The target was a DUF3562 domain-containing protein from Microbacteriaceae, or possibly one domain of it: MTTDVSDEDIIQQVTGRLVEKNPTVAQPEIEALVREEFAGLAGRPVHDYLSVLTERAVKKRIKKGSAG

The starting design was a minibinder of 85 residues: SEIERILAELAAIAKDKSLSEDEKQDRFNKYFEKLLIHLQDDKSLSRKEKEKYADRGLKILRSMEKDMPDFAESRMAVVRKVVNQ

The predicted pose of the binder on its target:
Amino acid sequence: MTTDVSDEDIIQQVTGRLVEKNPTVAQPEIEALVREEFAGLAGRPVHDYLSVLTERAVKKRIKKGSAG
Amino acid sequence: SEIERILAELAAIAKDKSLSEDEKQDRFNKYFEKLLIHLQDDKSLSRKEKEKYADRGLKILRSMEKDMPDFAESRMAVVRKVVNQ
Repeated sequence: MTTDVSDEDIIQQVTGRLVEKNPTVAQPEIEALVREEFAGLAGRPVHDYLSVLTERAVKKRIKKGSAG
Repeated sequence: SEIERILAELAAIAKDKSLSEDEKQDRFNKYFEKLLIHLQDDKSLSRKEKEKYADRGLKILRSMEKDMPDFAESRMAVVRKVVNQ
């Protein structure tokens, strides 16, 4: 089993932080972006770094989306 | 050692005034992941050695905190998490 409680914890934590920082974006939209970016990063060698990488990737997409 | 070389590169990138913020972050992230791999996986390092190298990484990150607070803070949290495992 490749997805477990640890992965869901990362997704929930990153989603929560991004929702707090981006109150004009709906939580389901942020969660979908987080899940998409996390899935692309999940094979990287340091699992504890995934939250940071995922958050950066989603922040950039939120910023890009609002600019245009 | 490889960790000391990595830490030297991180310190050099942190101090480099010629890099844009995005360039500095991208280059830092590359070497930062390598540091984390060593802290996580290098079984030749004692707990005390891991803590020593982690403290050096934290010191470098603190030097970046004024200019890039979110970048530095998030990565300091990761260092602490990896070392405490």

The site comprised a target loop, R44, P45 and V46, and the following helical stretch, which presented D48, Y49, V52 and R56. Binder helix 2 ran from the target's R56 past Y49 to the loop, while helix 4 lay against the target's D48, Y49 and V52. All structures and effects on binding described here were predicted, not measured, and may be mistaken.

## Design 1: E33->Y, Q40->F, D70->Y

Three polar binder residues became aromatic. E33 had formed a salt bridge with target R44 and rested on Y49, Q40 had hydrogen-bonded to the backbone of target P45, and D70 had grazed target K59. The design ranked far lower than the start, which remained the running best. No reliable complex emerged. Losing the two polar links to the loop was a plausible cause, though no single edit could be blamed.

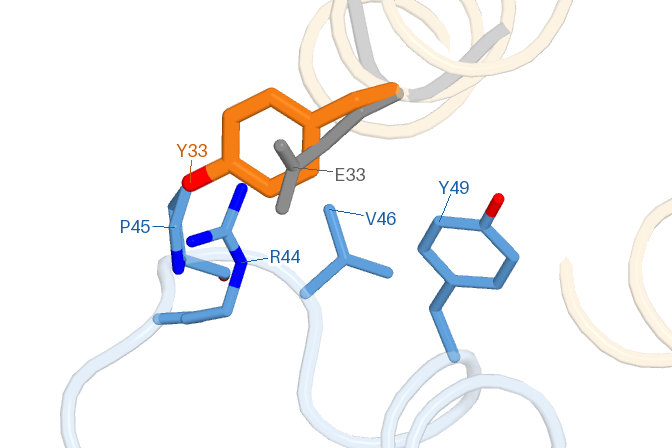
E33->Y laid onto the earlier pose, with the old side chain gray, the new one orange, and target R44, P45, V46 and Y49 blue. Only one of the repeated predictions is pictured each time, with dashes for its possible hydrogen bonds; some don't hold up in repeat predictions, and the text doesn't count them.

## Design 2: Q25->E

Binder Q25, which hydrogen-bonded to target R56, became its acidic counterpart. The ranking hardly moved, and the edit was not kept. E25 lay against R56 and formed a salt bridge, apparently trading one polar contact for another of similar worth.

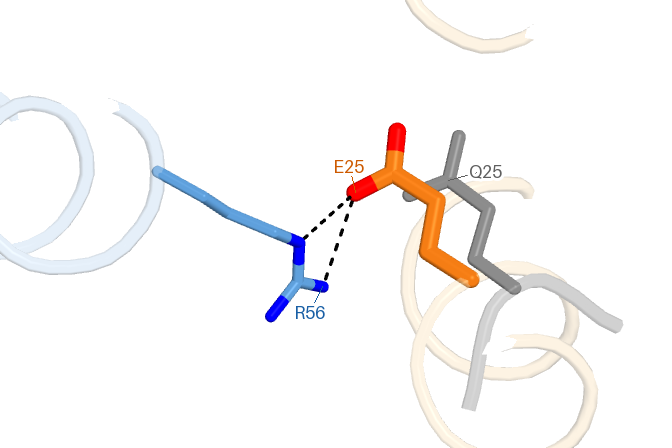
Q25->E beside target R56.

## Design 3: F32->M, L36->I, R75->A

Before these edits, binder F32 had rested on target Y49, L36 on V46 and Y49, and R75 on V52. The design came out about level with the start and was set aside. M32 and I36 kept the same partners, while A75 only brushed Y49 and V52. Binder D22 gained salt bridges to target R56 and K63, but binder Q40 and Q85 lost their hydrogen bonds, so gains and losses may have cancelled.

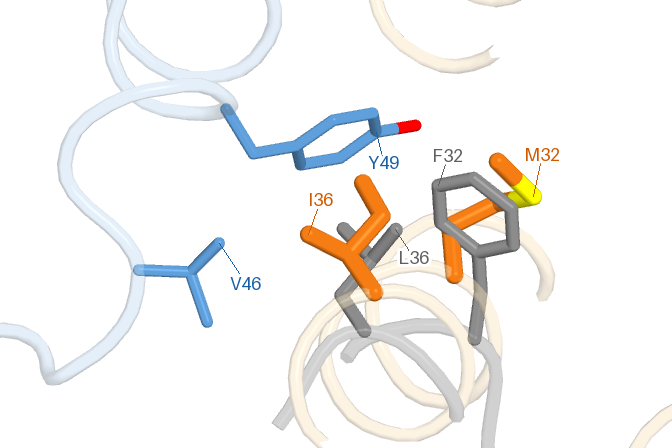
L36->I and F32->M with target V46 and Y49.

## Design 4: I37->V, Q40->K, V78->I

Binder I37 and Q40 had both engaged target P45, and V78 had sat against target D48, Y49 and V52. Together the edits were expected to hurt. V37 still met P45, but K40 scarcely reached it, and I78 lost D48. The missing backbone hydrogen bond or the extra bulk at 78 may have outweighed new salt bridges elsewhere.

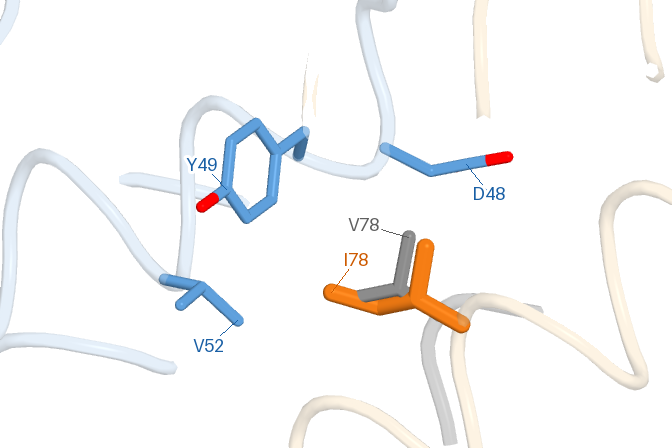
V78->I among target D48, Y49 and V52.

## Design 5: K81->H

Histidine replaced binder K81, which had leaned on target D48 from helix 4. This design came out far behind in the prediction and could not be placed on the target with confidence. A long, positive side chain probably suited the acidic D48 better than a shorter, mostly neutral ring.

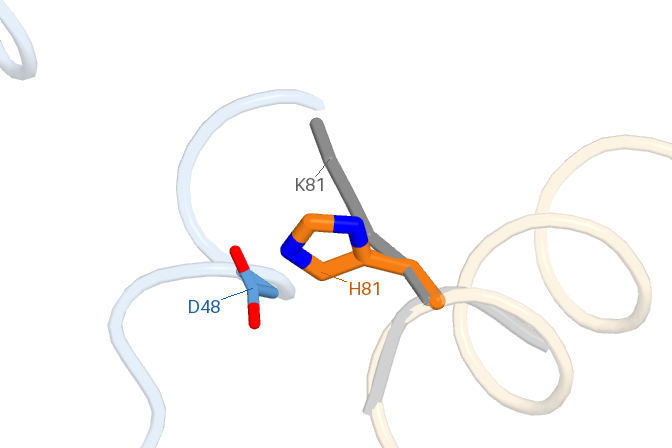
K81->H laid onto the earlier pose, near target D48.

## Design 6: Q40->R, D70->S, K81->P

The edits replaced binder Q40, bonded to target P45, along with D70, at the fringe of target K59, and K81, against target D48. The design ranked far below the start, and its pose was uncertain. Proline may have distorted helix 4 as well as removing the lysine, although its effect was not isolated.

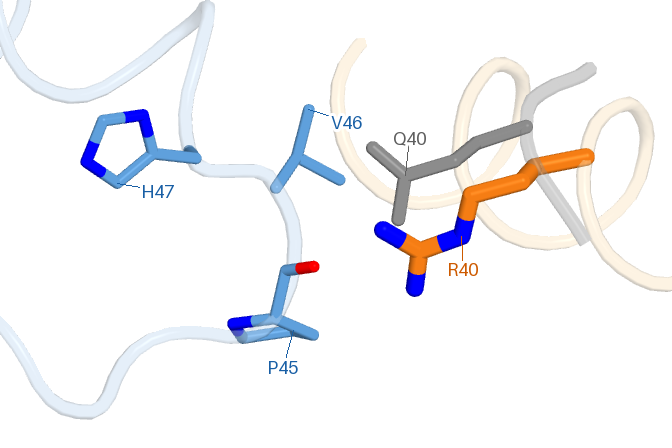
Q40->R laid onto the earlier pose, with target P45, V46 and H47.

## Design 7: L36->I

Binder L36, in contact with target V46 and Y49, was now changed alone. The edit was expected to hurt greatly, and no dependable pose was found. Isoleucine branches nearer the backbone and may have fitted this spot less well. Its tolerance in design 3 suggested that M32, A75 or both could offset the cost.

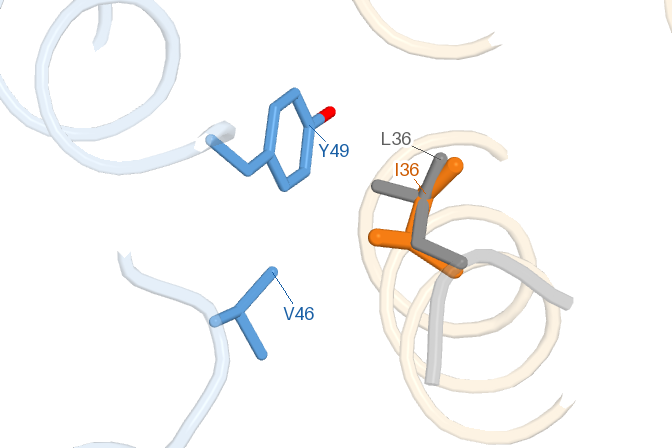
L36->I next to target V46 and Y49.

## Design 8: L36->I, R75->G, V82->K

The same edit was joined by two in binder helix 4, where R75 had rested on target V52 and V82 had skimmed target V46 and D48. The design fell far behind the start in the prediction, with no trustworthy contacts to inspect. I36 could have been enough, and glycine may also have loosened the helix.

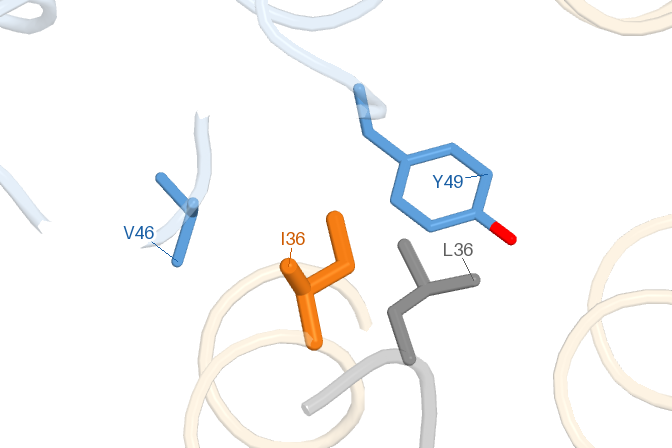
L36->I in design 8, with target V46 and Y49.

## Design 9: D26->E, N29->G, L36->N

Along binder helix 2, D26 had paired with target R56, N29 had hydrogen-bonded to Y49, and L36 had covered V46 and Y49. Replacing all three gave a design that ranked far lower, leaving the start as the running best. The complex was poorly defined. A polar amide on a nonpolar patch and a glycine within a helix were both possible liabilities.

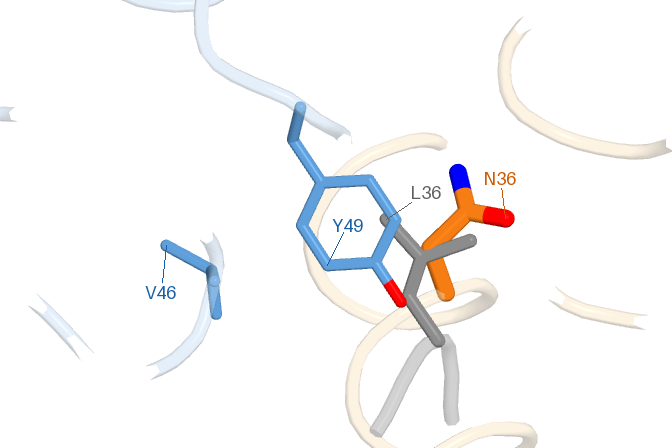
L36->N facing target V46 and Y49.

## Design 10: E2->D, Q25->E, N29->T

Binder E2 had made no lasting target contact, whereas Q25 and N29 had hydrogen-bonded to target R56 and Y49, respectively. The design ranked far higher and became the running best, carrying all three edits forward.

D2 still had no steady partner, E25 only grazed R56, and T29 made a backbone hydrogen bond with Y49. Binder D22 gained a salt bridge to target K63, and binder E33 settled against target P45. Since Q25->E alone had been neutral, a reseating of helix 2 around T29 was a reasonable guess, but the credit belonged to the combination.

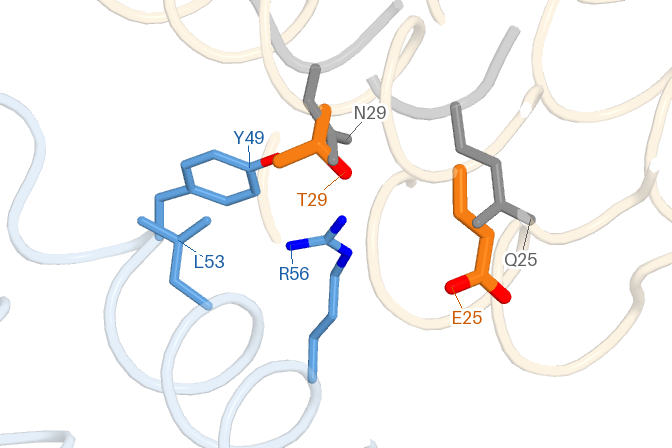
N29->T and Q25->E with target Y49, L53 and R56.

## Design 11: E25->R

This edit reversed the charge of binder E25, which had lightly touched target R56. It came out far behind the new running best in the prediction. No pose was convincing, and repulsion from target R56 and K59 was the likely reason, since both neutral glutamine and acidic glutamate had been accepted here.

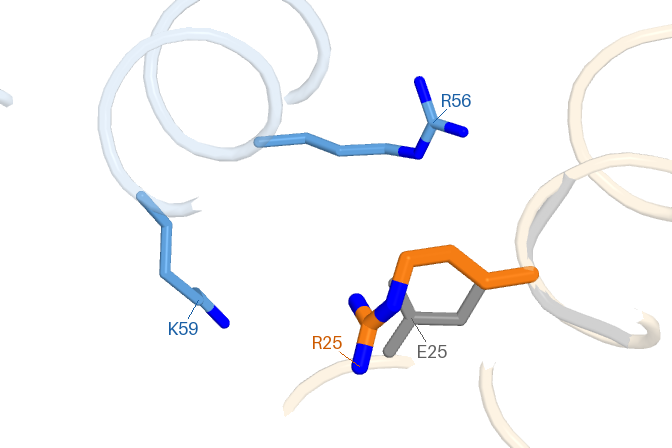
E25->R laid onto the earlier pose, near target R56 and K59.

## Design 12: I37->V

Binder I37, resting on target P45, was shortened by one carbon. The design ranked about the same, and I37 stayed. Valine preserved the contact, suggesting that the extra carbon added little.

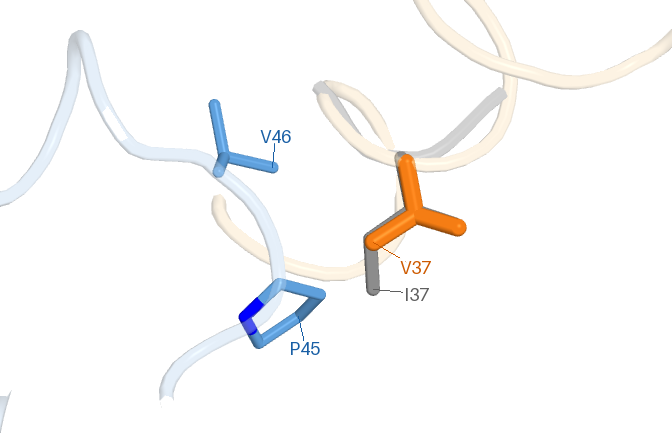
I37->V beside target P45 and V46.

## Design 13: V78->T

Binder V78 lay against target Y49 in the running best, and the edit exchanged one of its methyl groups for a hydroxyl. It was expected to hurt and was dropped. T78 touched both D48 and Y49, while binder E33 lost target P45. With the shape nearly unchanged, the cost probably came from partly burying a polar group without a hydrogen bond to the target.

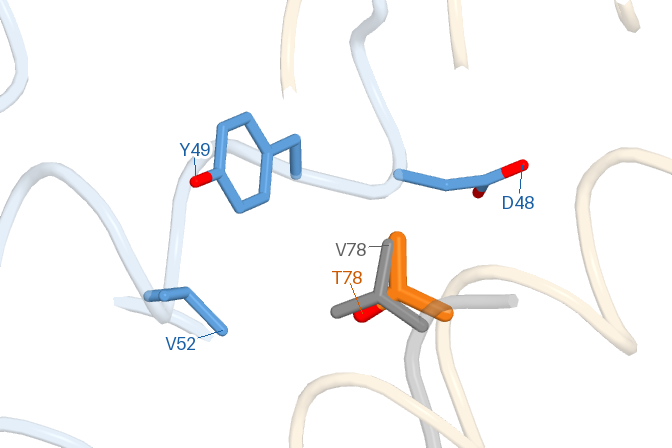
V78->T with target D48, Y49 and V52.

## Design 14: L36->I, S74->Q, V82->S

Binder L36 had spanned target V46 and Y49, S74 had just reached V52, and V82 had brushed V46 and D48. The design ranked far lower than the running best.

I36 kept V46 but lost Y49, S82 made no steady contact, and binder E33 left target P45. Q74 met V52 and hydrogen-bonded to target E55, and binder D70 and K81 formed salt bridges with target K21 and D48. These polar additions apparently could not repay the poorer packing around the loop and Y49.

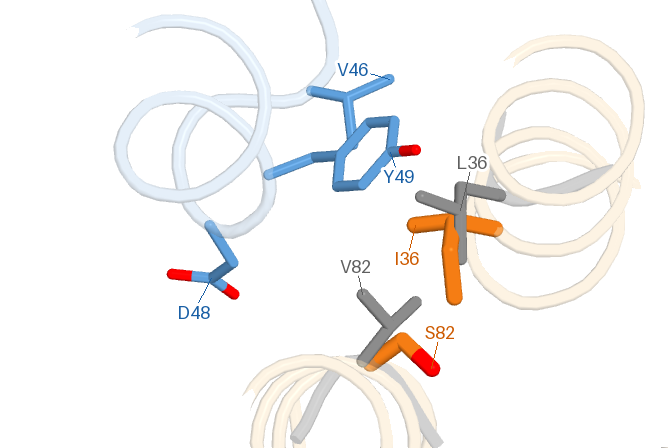
L36->I and V82->S near target V46, D48 and Y49.

## Design 15: T29->Y

Tyrosine replaced binder T29, which had made a backbone hydrogen bond with target Y49. The design came out ahead in the prediction and became the running best. Y29 retained that bond and also lay against target R56, while binder E25 gained a salt bridge to target K59. Aromatic rings pair well with arginine's flat, charged end, which may explain the gain.

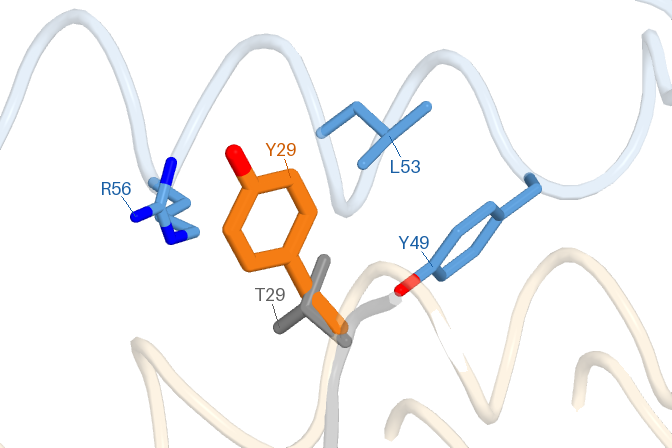
T29->Y among target Y49, L53 and R56.

## Design 16: F32->M

Binder F32, against target Y49, became methionine. The edit was expected neither to help nor to hurt, and F32 was retained. M32 touched the same tyrosine, so nonpolar bulk seemed to matter more here than an aromatic ring.

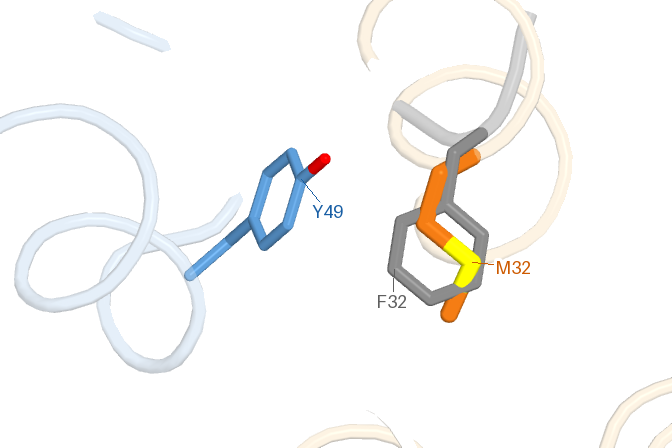
F32->M against target Y49.

Design 15 was the best overall. It carried E2->D, Q25->E and N29->Y, ranked far higher than the start, and had a confidently predicted interface: SDIERILAELAAIAKDKSLSEDEKEDRFYKYFEKLLIHLQDDKSLSRKEKEKYADRGLKILRSMEKDMPDFAESRMAVVRKVVNQ

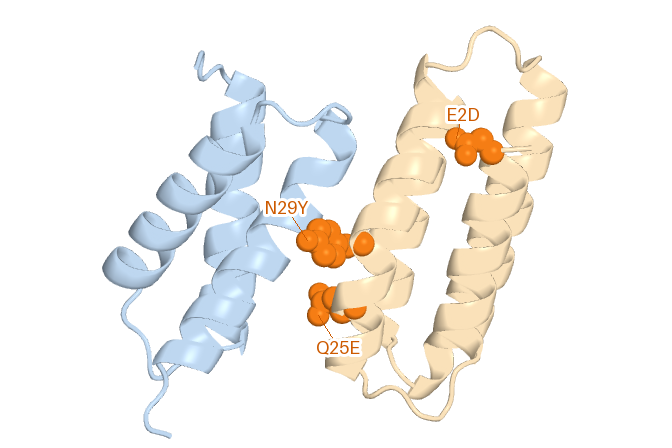
The final complex, with the target pale blue, the binder pale orange and the side chains that differ from the start as orange spheres.

The predictions favored a binder that surrounded target Y49 with nonpolar side chains: phenylalanine or methionine at 32, leucine at 36 and valine at 78. Isoleucine or valine at 37 served against target P45. Acidic binder residues at 22, 25 and 26 matched the target's basic R56, K59, K60 and K63, and tyrosine at 29 added contact with R56. The best design also kept binder E33 and Q40 linked to the target loop, and K81 and Q85 beside target D48.

The predictions disfavored arginine at binder position 25, threonine at 78, histidine at 81 and, in most settings, isoleucine at 36. Designs that replaced Q40 or put glycine or proline into an interface helix also ranked lower, though always with other edits present. Extra salt bridges did not rescue designs whose packing near target Y49 had been disturbed.